# Tuning a minibinder against an RNA 2',3'-cyclic phosphodiesterase

The target is RNA 2',3'-cyclic phosphodiesterase from Alcanivorax.

Target sequence: MRCFIGVPVGGELAEECILLAAGHAGAAPLGNLHMTLAFMGECRAEQVEAMVPHLKTLAASFAAFSLPFTRCEPFPQERGPFLALTGALSPELEALHKGLEERLSDCGIHLEPRPFRPHVTLARPGHSLPVLTGEWRLLVSSFWLYQSQRGENDFPIYSPLARFPFSCP

Starting binder sequence: GPDEALLRQFADEFRQNAQGADNATLEEIVDAFEDRLDDGLGKYAKFSAEDKAAAKRLANELRRELRR

Computed backbone of the complex, before any changes:
Amino acid sequence: MRCFIGVPVGGELAEECILLAAGHAGAAPLGNLHMTLAFMGECRAEQVEAMVPHLKTLAASFAAFSLPFTRCEPFPQERGPFLALTGALSPELEALHKGLEERLSDCGIHLEPRPFRPHVTLARPGHSLPVLTGEWRLLVSSFWLYQSQRGENDFPIYSPLARFPFSCP
Amino acid sequence: GPDEALLRQFADEFRQNAQGADNATLEEIVDAFEDRLDDGLGKYAKFSAEDKAAAKRLANELRRELRR
């Protein structure tokens, strides 16, 4: 099964994301809004089961943090193909991503070495938009393990497999 | 067989969009390109069923090449 780890985008931030994508034919469905932390690709059921205790241990070592996205822009390139929220790799997010890499490696799951580029995909390709600057904050208080499947009607189906809450203060 | 000129244009566009993408973004790009092929609109209206099948295979090959 194709798997990734991510943070769902909901609440006020999701409402702002919908407004930013308004008028785009390829606007992401509300339920699909997320920030990917790690993409594992094709995983066997045994690998999915084996990673759960490692992910629980990692999540328990983090407190919730606020993550700013400062741009709404074409991504990953200047011309797209997507519209996304983007921002700097904060120390907390960098630690979380590195922790995920280490724990997944302990399970025999090796992420590819490309740089991590945090973003929230808002829309599939449309007209070029001007780059907007702002402050859109995501509360990062958990991460989820997802299965990703191709949908029949243009958007992936993301099925939550497990949730890993952070330690409460 | 599949139209080589159409497939070359497809590959060039794919590589251009995938430049600098991490693995998660690369998967999003593959899904978007496959959906465009299935819709058959705009520039993809010229693609025969054989062209679309070949383009989907090419997208997966390019994904593998770009994932180090």

All structures and effects described here are a model's predictions, and none has been measured.

1. Changing leucine 26 to glutamine, in the binder's second helix, is predicted to leave binding about the same. Both side chains only graze the target's Arg114, so swapping a greasy group for a polar one probably has little to disturb. The starting design remains the baseline.

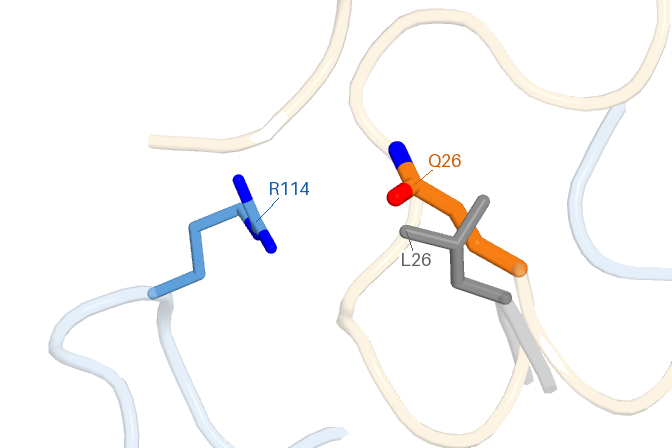
Leucine 26 to glutamine near the target's Arg114, with the old side chain in gray, the new one in orange and target residues in blue. The close-ups each come from a single predicted structure, whose polar contacts are dashed; the text follows the consensus of the predictions, so the two can differ.

2. Two substitutions together, asparagine 17 to phenylalanine in the first helix and arginine 36 to tryptophan in the second, make no real difference to predicted binding. Asn17 rests on the target's Pro81, and the phenylalanine extends that contact to Arg79 and Gly80. Arg36 only brushes the target, whereas tryptophan lies against its Pro81, Arg124 and Pro125. The extra contact brings no net gain, and neither substitution is kept.

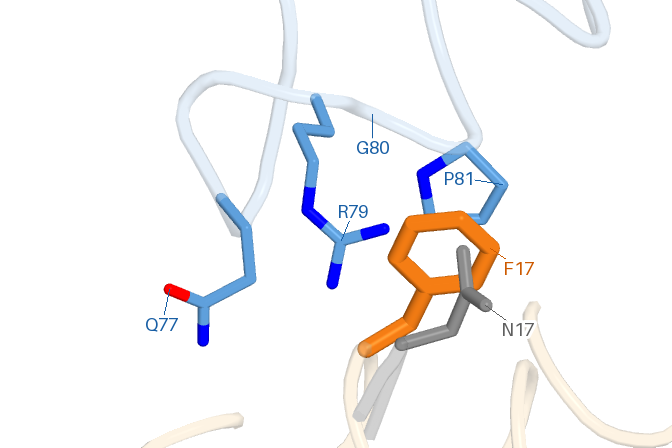
Asparagine 17 to phenylalanine beside the target's Gln77, Arg79, Gly80 and Pro81.

3. Glutamate 34 to tyrosine, in the second helix, is predicted to improve binding. The glutamate forms a salt bridge with the target's Arg150, and the tyrosine packs against that same arginine. An aromatic face suits arginine's flat, charged tip, and may be worth more here than a charge pair competing with water. Tyr34 joins the baseline.

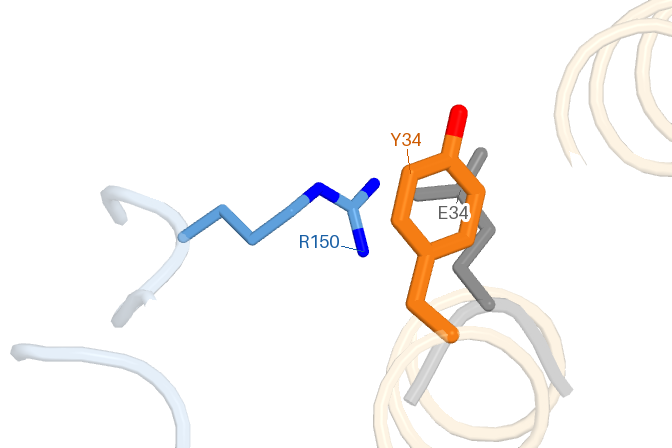
Glutamate 34 to tyrosine next to the target's Arg150.

4. With asparagine 17 to phenylalanine on its own, predicted binding is essentially unchanged. The ring again covers the target's loop from Arg79 to Pro81. Nearby, a backbone hydrogen bond to the target's Gln77 passes from the binder's Gln16 to its Gln19, suggesting a local rearrangement without a net benefit. The baseline keeps Asn17.

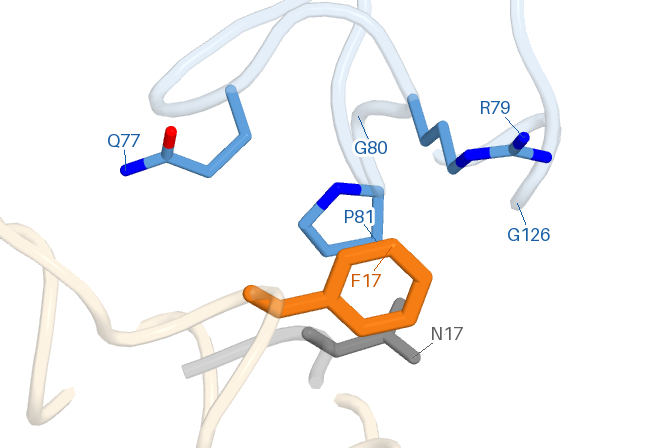
Asparagine 17 to phenylalanine with the target's Gln77, Arg79 to Pro81, and Gly126.

5. Pairing glutamate 28 to aspartate with aspartate 31 to glutamate is predicted to impair binding severely. In the baseline, these second-helix acids are well connected: Glu28 lies against the target's Phe82 and hydrogen bonds to His119 and Thr121, while Asp31 forms salt bridges with the target's Arg2 and Arg150. The candidate has no reliable docked position. Both charges are preserved, so side-chain reach probably matters, though either substitution could be responsible. Both are dropped.

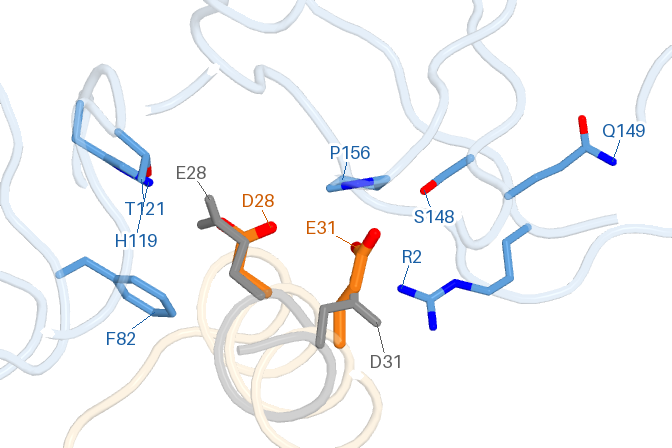
Glutamate 28 to aspartate and aspartate 31 to glutamate among target residues including Arg2, Phe82, His119, Thr121 and Pro156.

6. Asparagine 23 to isoleucine, at the start of the second helix, is expected to impair binding. Asn23 touches the target's Glu112, makes a backbone hydrogen bond with it and also hydrogen bonds to Arg114. With isoleucine, the model cannot place the binder with confidence. A branched hydrocarbon is plausibly a poor neighbor for these two charged residues, and Asn23 stays.

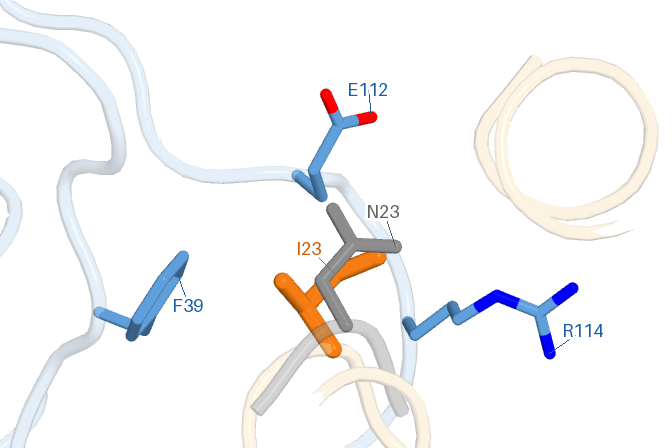
Asparagine 23 to isoleucine near the target's Phe39, Glu112 and Arg114.

7. Predicted binding is sharply impaired by glutamate 28 to threonine. No dependable binding arrangement emerges. Threonine can hydrogen bond, but it is uncharged and probably too short to reach the target's His119 and Thr121 as glutamate does. The baseline holds.

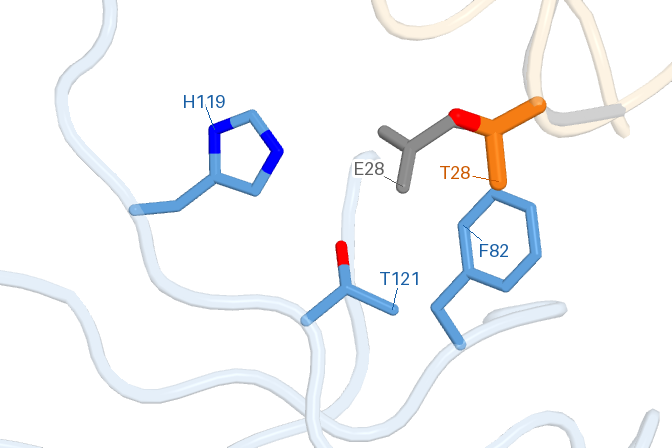
Glutamate 28 to threonine, overlaid on the earlier design's pose, with the target's Phe82, His119 and Thr121.

8. This candidate combines glutamate 27 to leucine with arginine 36 to glutamine, and is predicted to impair binding greatly. Glu27, in the second helix, pairs with the target's Arg2 and leans on Phe39, while Arg36 only skims the target's Pro81 and Gly126. The candidate's placement is uncertain. Losing the Glu27 salt bridge is the likelier cause, but the two effects cannot be separated, and neither substitution is kept.

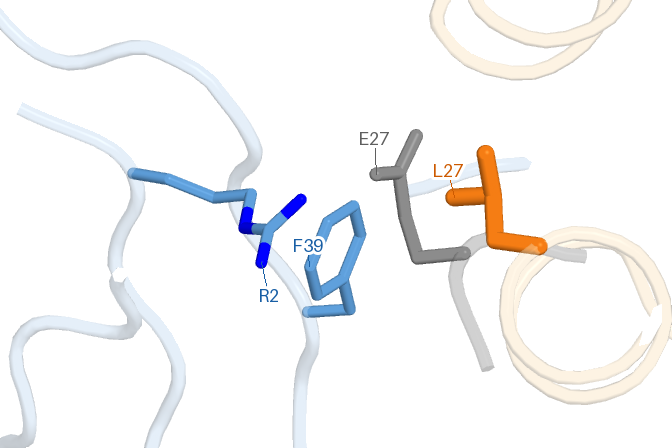
Glutamate 27 to leucine, overlaid on the earlier design's pose, beside the target's Arg2 and Phe39.

9. Glutamate 28 to leucine is predicted to impair binding heavily. Again the model finds no convincing way to dock the binder. Leucine could in principle pack on the target's Phe82, but it offers nothing for His119 and Thr121 to hydrogen bond with. Taken with the aspartate and threonine candidates, this suggests that the site needs both glutamate's length and its polar tip. Glu28 stays.

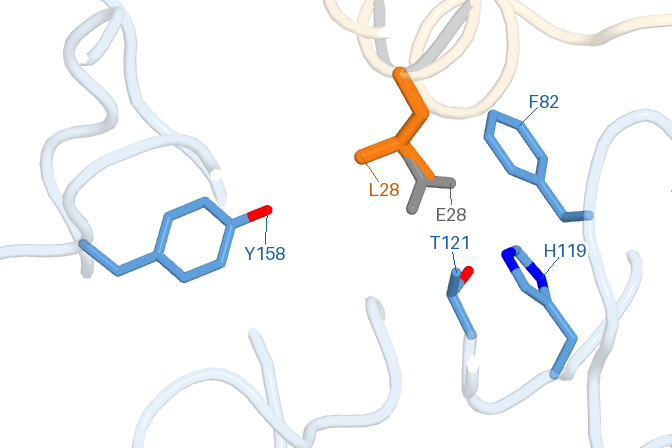
Glutamate 28 to leucine, overlaid on the earlier design's pose, with the target's Phe82, His119, Thr121 and Tyr158.

10. Arginine 36 to tryptophan, by itself, is predicted to improve binding substantially. Where arginine hardly reaches the target, the broad indole ring settles against Pro81, Arg124 and Gly126. It probably buries more surface, and it also removes a positive charge from the vicinity of the target's Arg124. The same substitution brought no gain in candidate 2, where it came with Phe17 and without Tyr34, so its value seems to depend on context. Trp36 enters the baseline.

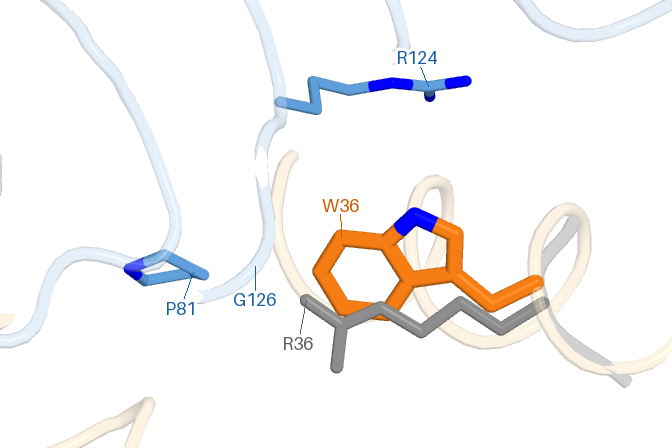
Arginine 36 to tryptophan against the target's Pro81, Arg124 and Gly126.

11. On this baseline, asparagine 17 to phenylalanine is predicted to impair binding badly. The ring covers the target's Arg79 to Pro81 as before, but backbone hydrogen bonds from the binder's Gln16 and Gly20 to the target's Gln77 and Arg117 disappear, as does the contact of binder Thr25 with target Phe82. Phe17 and Trp36 both lean on the target's Pro81 and may interfere with each other. That would explain why Phe17 is harmless in candidate 4 and why the pair gains nothing in candidate 2. Asn17 is retained.

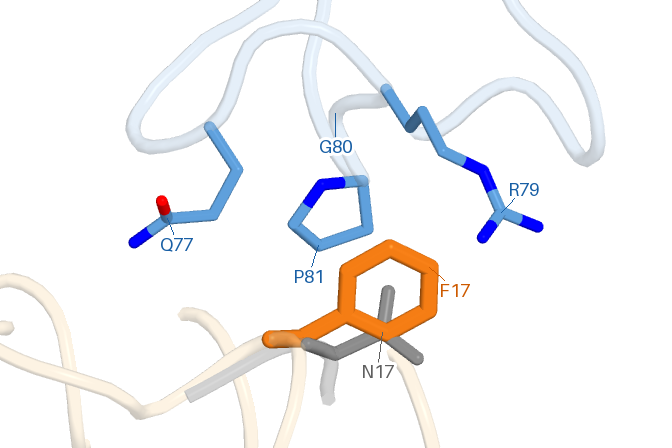
Asparagine 17 to phenylalanine alongside the target's Gln77, Arg79, Gly80 and Pro81.

12. Making glutamate 27 to arginine together with tyrosine 34 to phenylalanine strongly impairs predicted binding. The binder docks differently, and neither new residue keeps a stable contact with the target. Gone are the Glu27 salt bridge to the target's Arg2 and the Tyr34 packing on its Arg150. Reversing the charge opposite Arg2 is a plausible cause, although this candidate cannot isolate it. The baseline is unchanged.

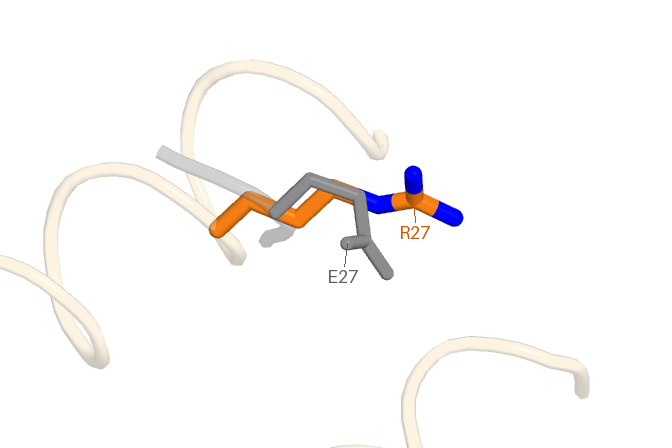
Glutamate 27 to arginine, with the old binder overlaid on the new pose and no target residue near enough to draw.

13. Alanine 32 to leucine in the second helix, together with arginine 67 to serine in the third, is predicted to improve binding. Alanine touches the target's Phe82 and Arg124, and the larger leucine also reaches Pro81 and Pro125, apparently filling out a largely nonpolar patch. Arg67 has no lasting contact, whereas serine hydrogen bonds to the target's Glu112 and packs against it. Either could account for the gain, and both are carried into the baseline.

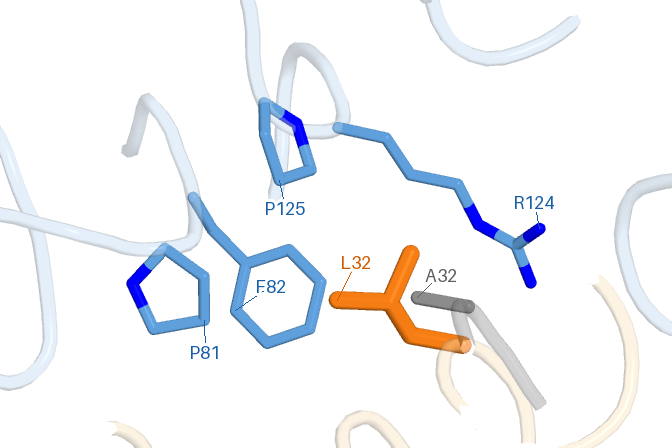
Alanine 32 to leucine among the target's Pro81, Phe82, Arg124 and Pro125.

14. Aspartate 35 to glutamate, in the second helix, is predicted to impair binding. Both acids form a salt bridge with the target's Arg124, but only aspartate also nestles against Asn153 and Asp154. The extra methylene seems to spoil that close fit, so the baseline keeps Asp35.

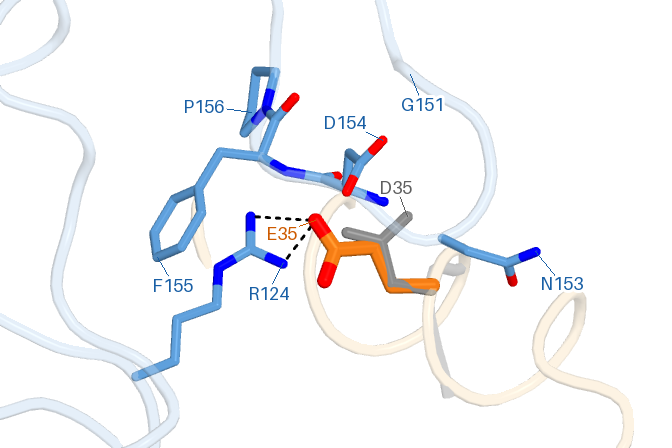
Aspartate 35 to glutamate near the target's Arg124, Gly151 and Asn153 to Pro156.

15. Tyrosine 34 to phenylalanine has little effect on predicted binding. Either ring packs on the target's Arg150, suggesting that the aromatic face matters and the hydroxyl is dispensable. This also points to Arg27 as the main trouble in candidate 12. With nothing gained, Tyr34 stays.

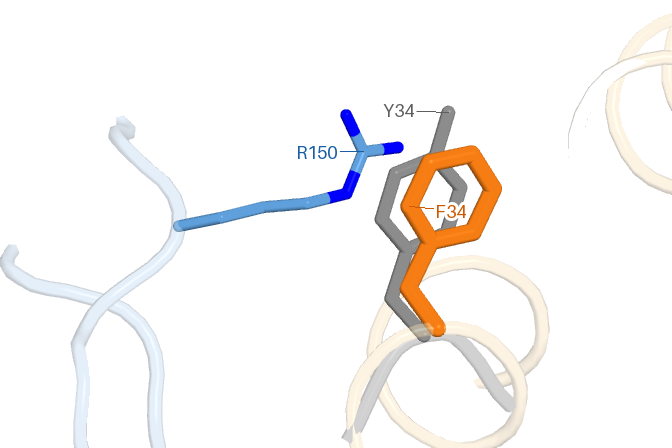
Tyrosine 34 to phenylalanine beside the target's Arg150.

16. The combination of aspartate 31 to glutamine and leucine 66 to arginine is predicted to impair binding. Glutamine still touches the target's Pro156 but gives up aspartate's salt bridges to Arg2 and Arg150. In the third helix, binder residue 66 keeps its backbone hydrogen bond to the target's Arg114 but now places a positive charge beside it. Both changes look electrostatically unfavorable, though their shares are unknown. Neither is adopted.

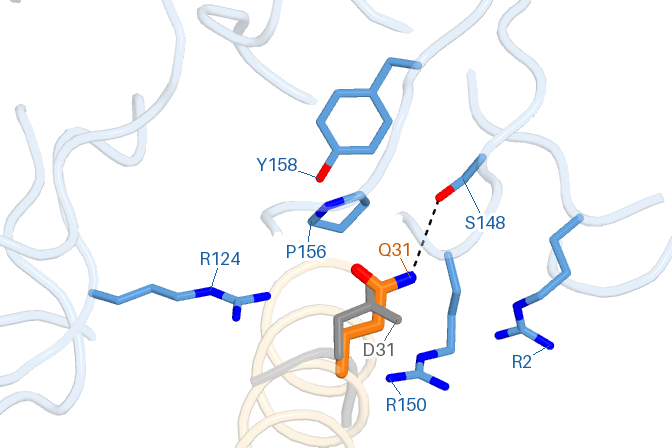
Aspartate 31 to glutamine among target residues including Arg2, Arg124, Arg150 and Pro156.

17. Glycine 20 to tryptophan, in the loop between the first two helices, is predicted to impair binding markedly. The backbone hydrogen bond to the target's Arg117 survives and the ring adds contact with Gln77, while the binder's Glu27 loses a salt bridge to the target's Arg150. These contacts do not clearly explain so large a drop. The loop may need a backbone shape that glycine adopts more easily. Gly20 remains.

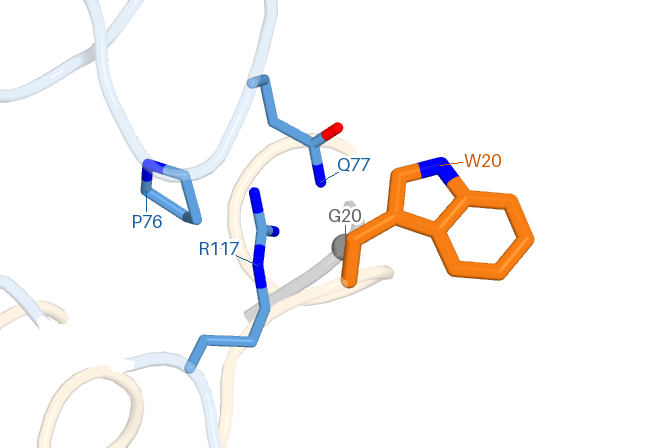
Glycine 20 to tryptophan near the target's Pro76, Gln77 and Arg117.

The best design overall is candidate 13, which carries glutamate 34 to tyrosine, arginine 36 to tryptophan, alanine 32 to leucine and arginine 67 to serine. It is predicted to bind far better than the starting design, and its interface is modelled with confidence.

Final binder sequence: GPDEALLRQFADEFRQNAQGADNATLEEIVDLFYDWLDDGLGKYAKFSAEDKAAAKRLANELRRELSR

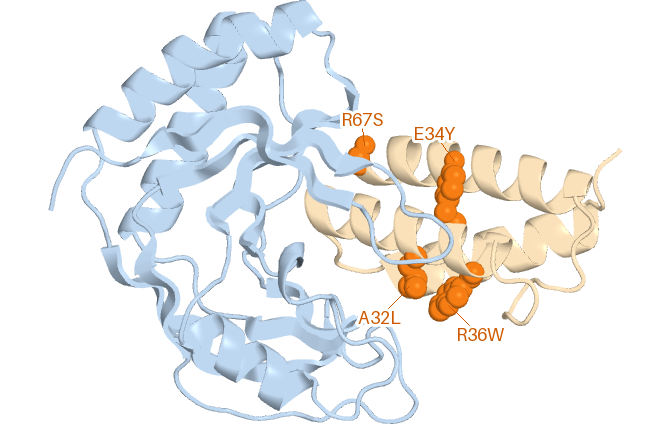
The whole final complex, with the target in pale blue, the binder in pale orange and side chains that differ from the start as orange spheres.

For this target, the predictions favor a binder whose second helix presents well-placed acids. Glu28 reaches the target's His119 and Thr121, Glu27 and Asp31 pair with its Arg2 and Arg150, and Asp35 meets its Arg124. Glutamate at 28 and aspartate at 35 have the most direct support, since positions 27 and 31 were only changed alongside others.

Around those acids, the predictions favor packing: an aromatic ring at binder position 34 against the target's Arg150, and tryptophan at 36 by the target's Pro81 and its loop around Pro125. Leucine at 32, against the target's Phe82 and those prolines, is favored jointly with serine at 67, facing the target's Glu112. At the edges, the binder's Asn17, Gly20 and Asn23 are best left small, with the two asparagines kept polar.

The predictions argue against resizing, neutralizing or reversing the central acids, and against bringing positive charge up to the target's arginines. They also disfavor bulk in the binder's loop at position 20, and phenylalanine at 17 once tryptophan occupies 36.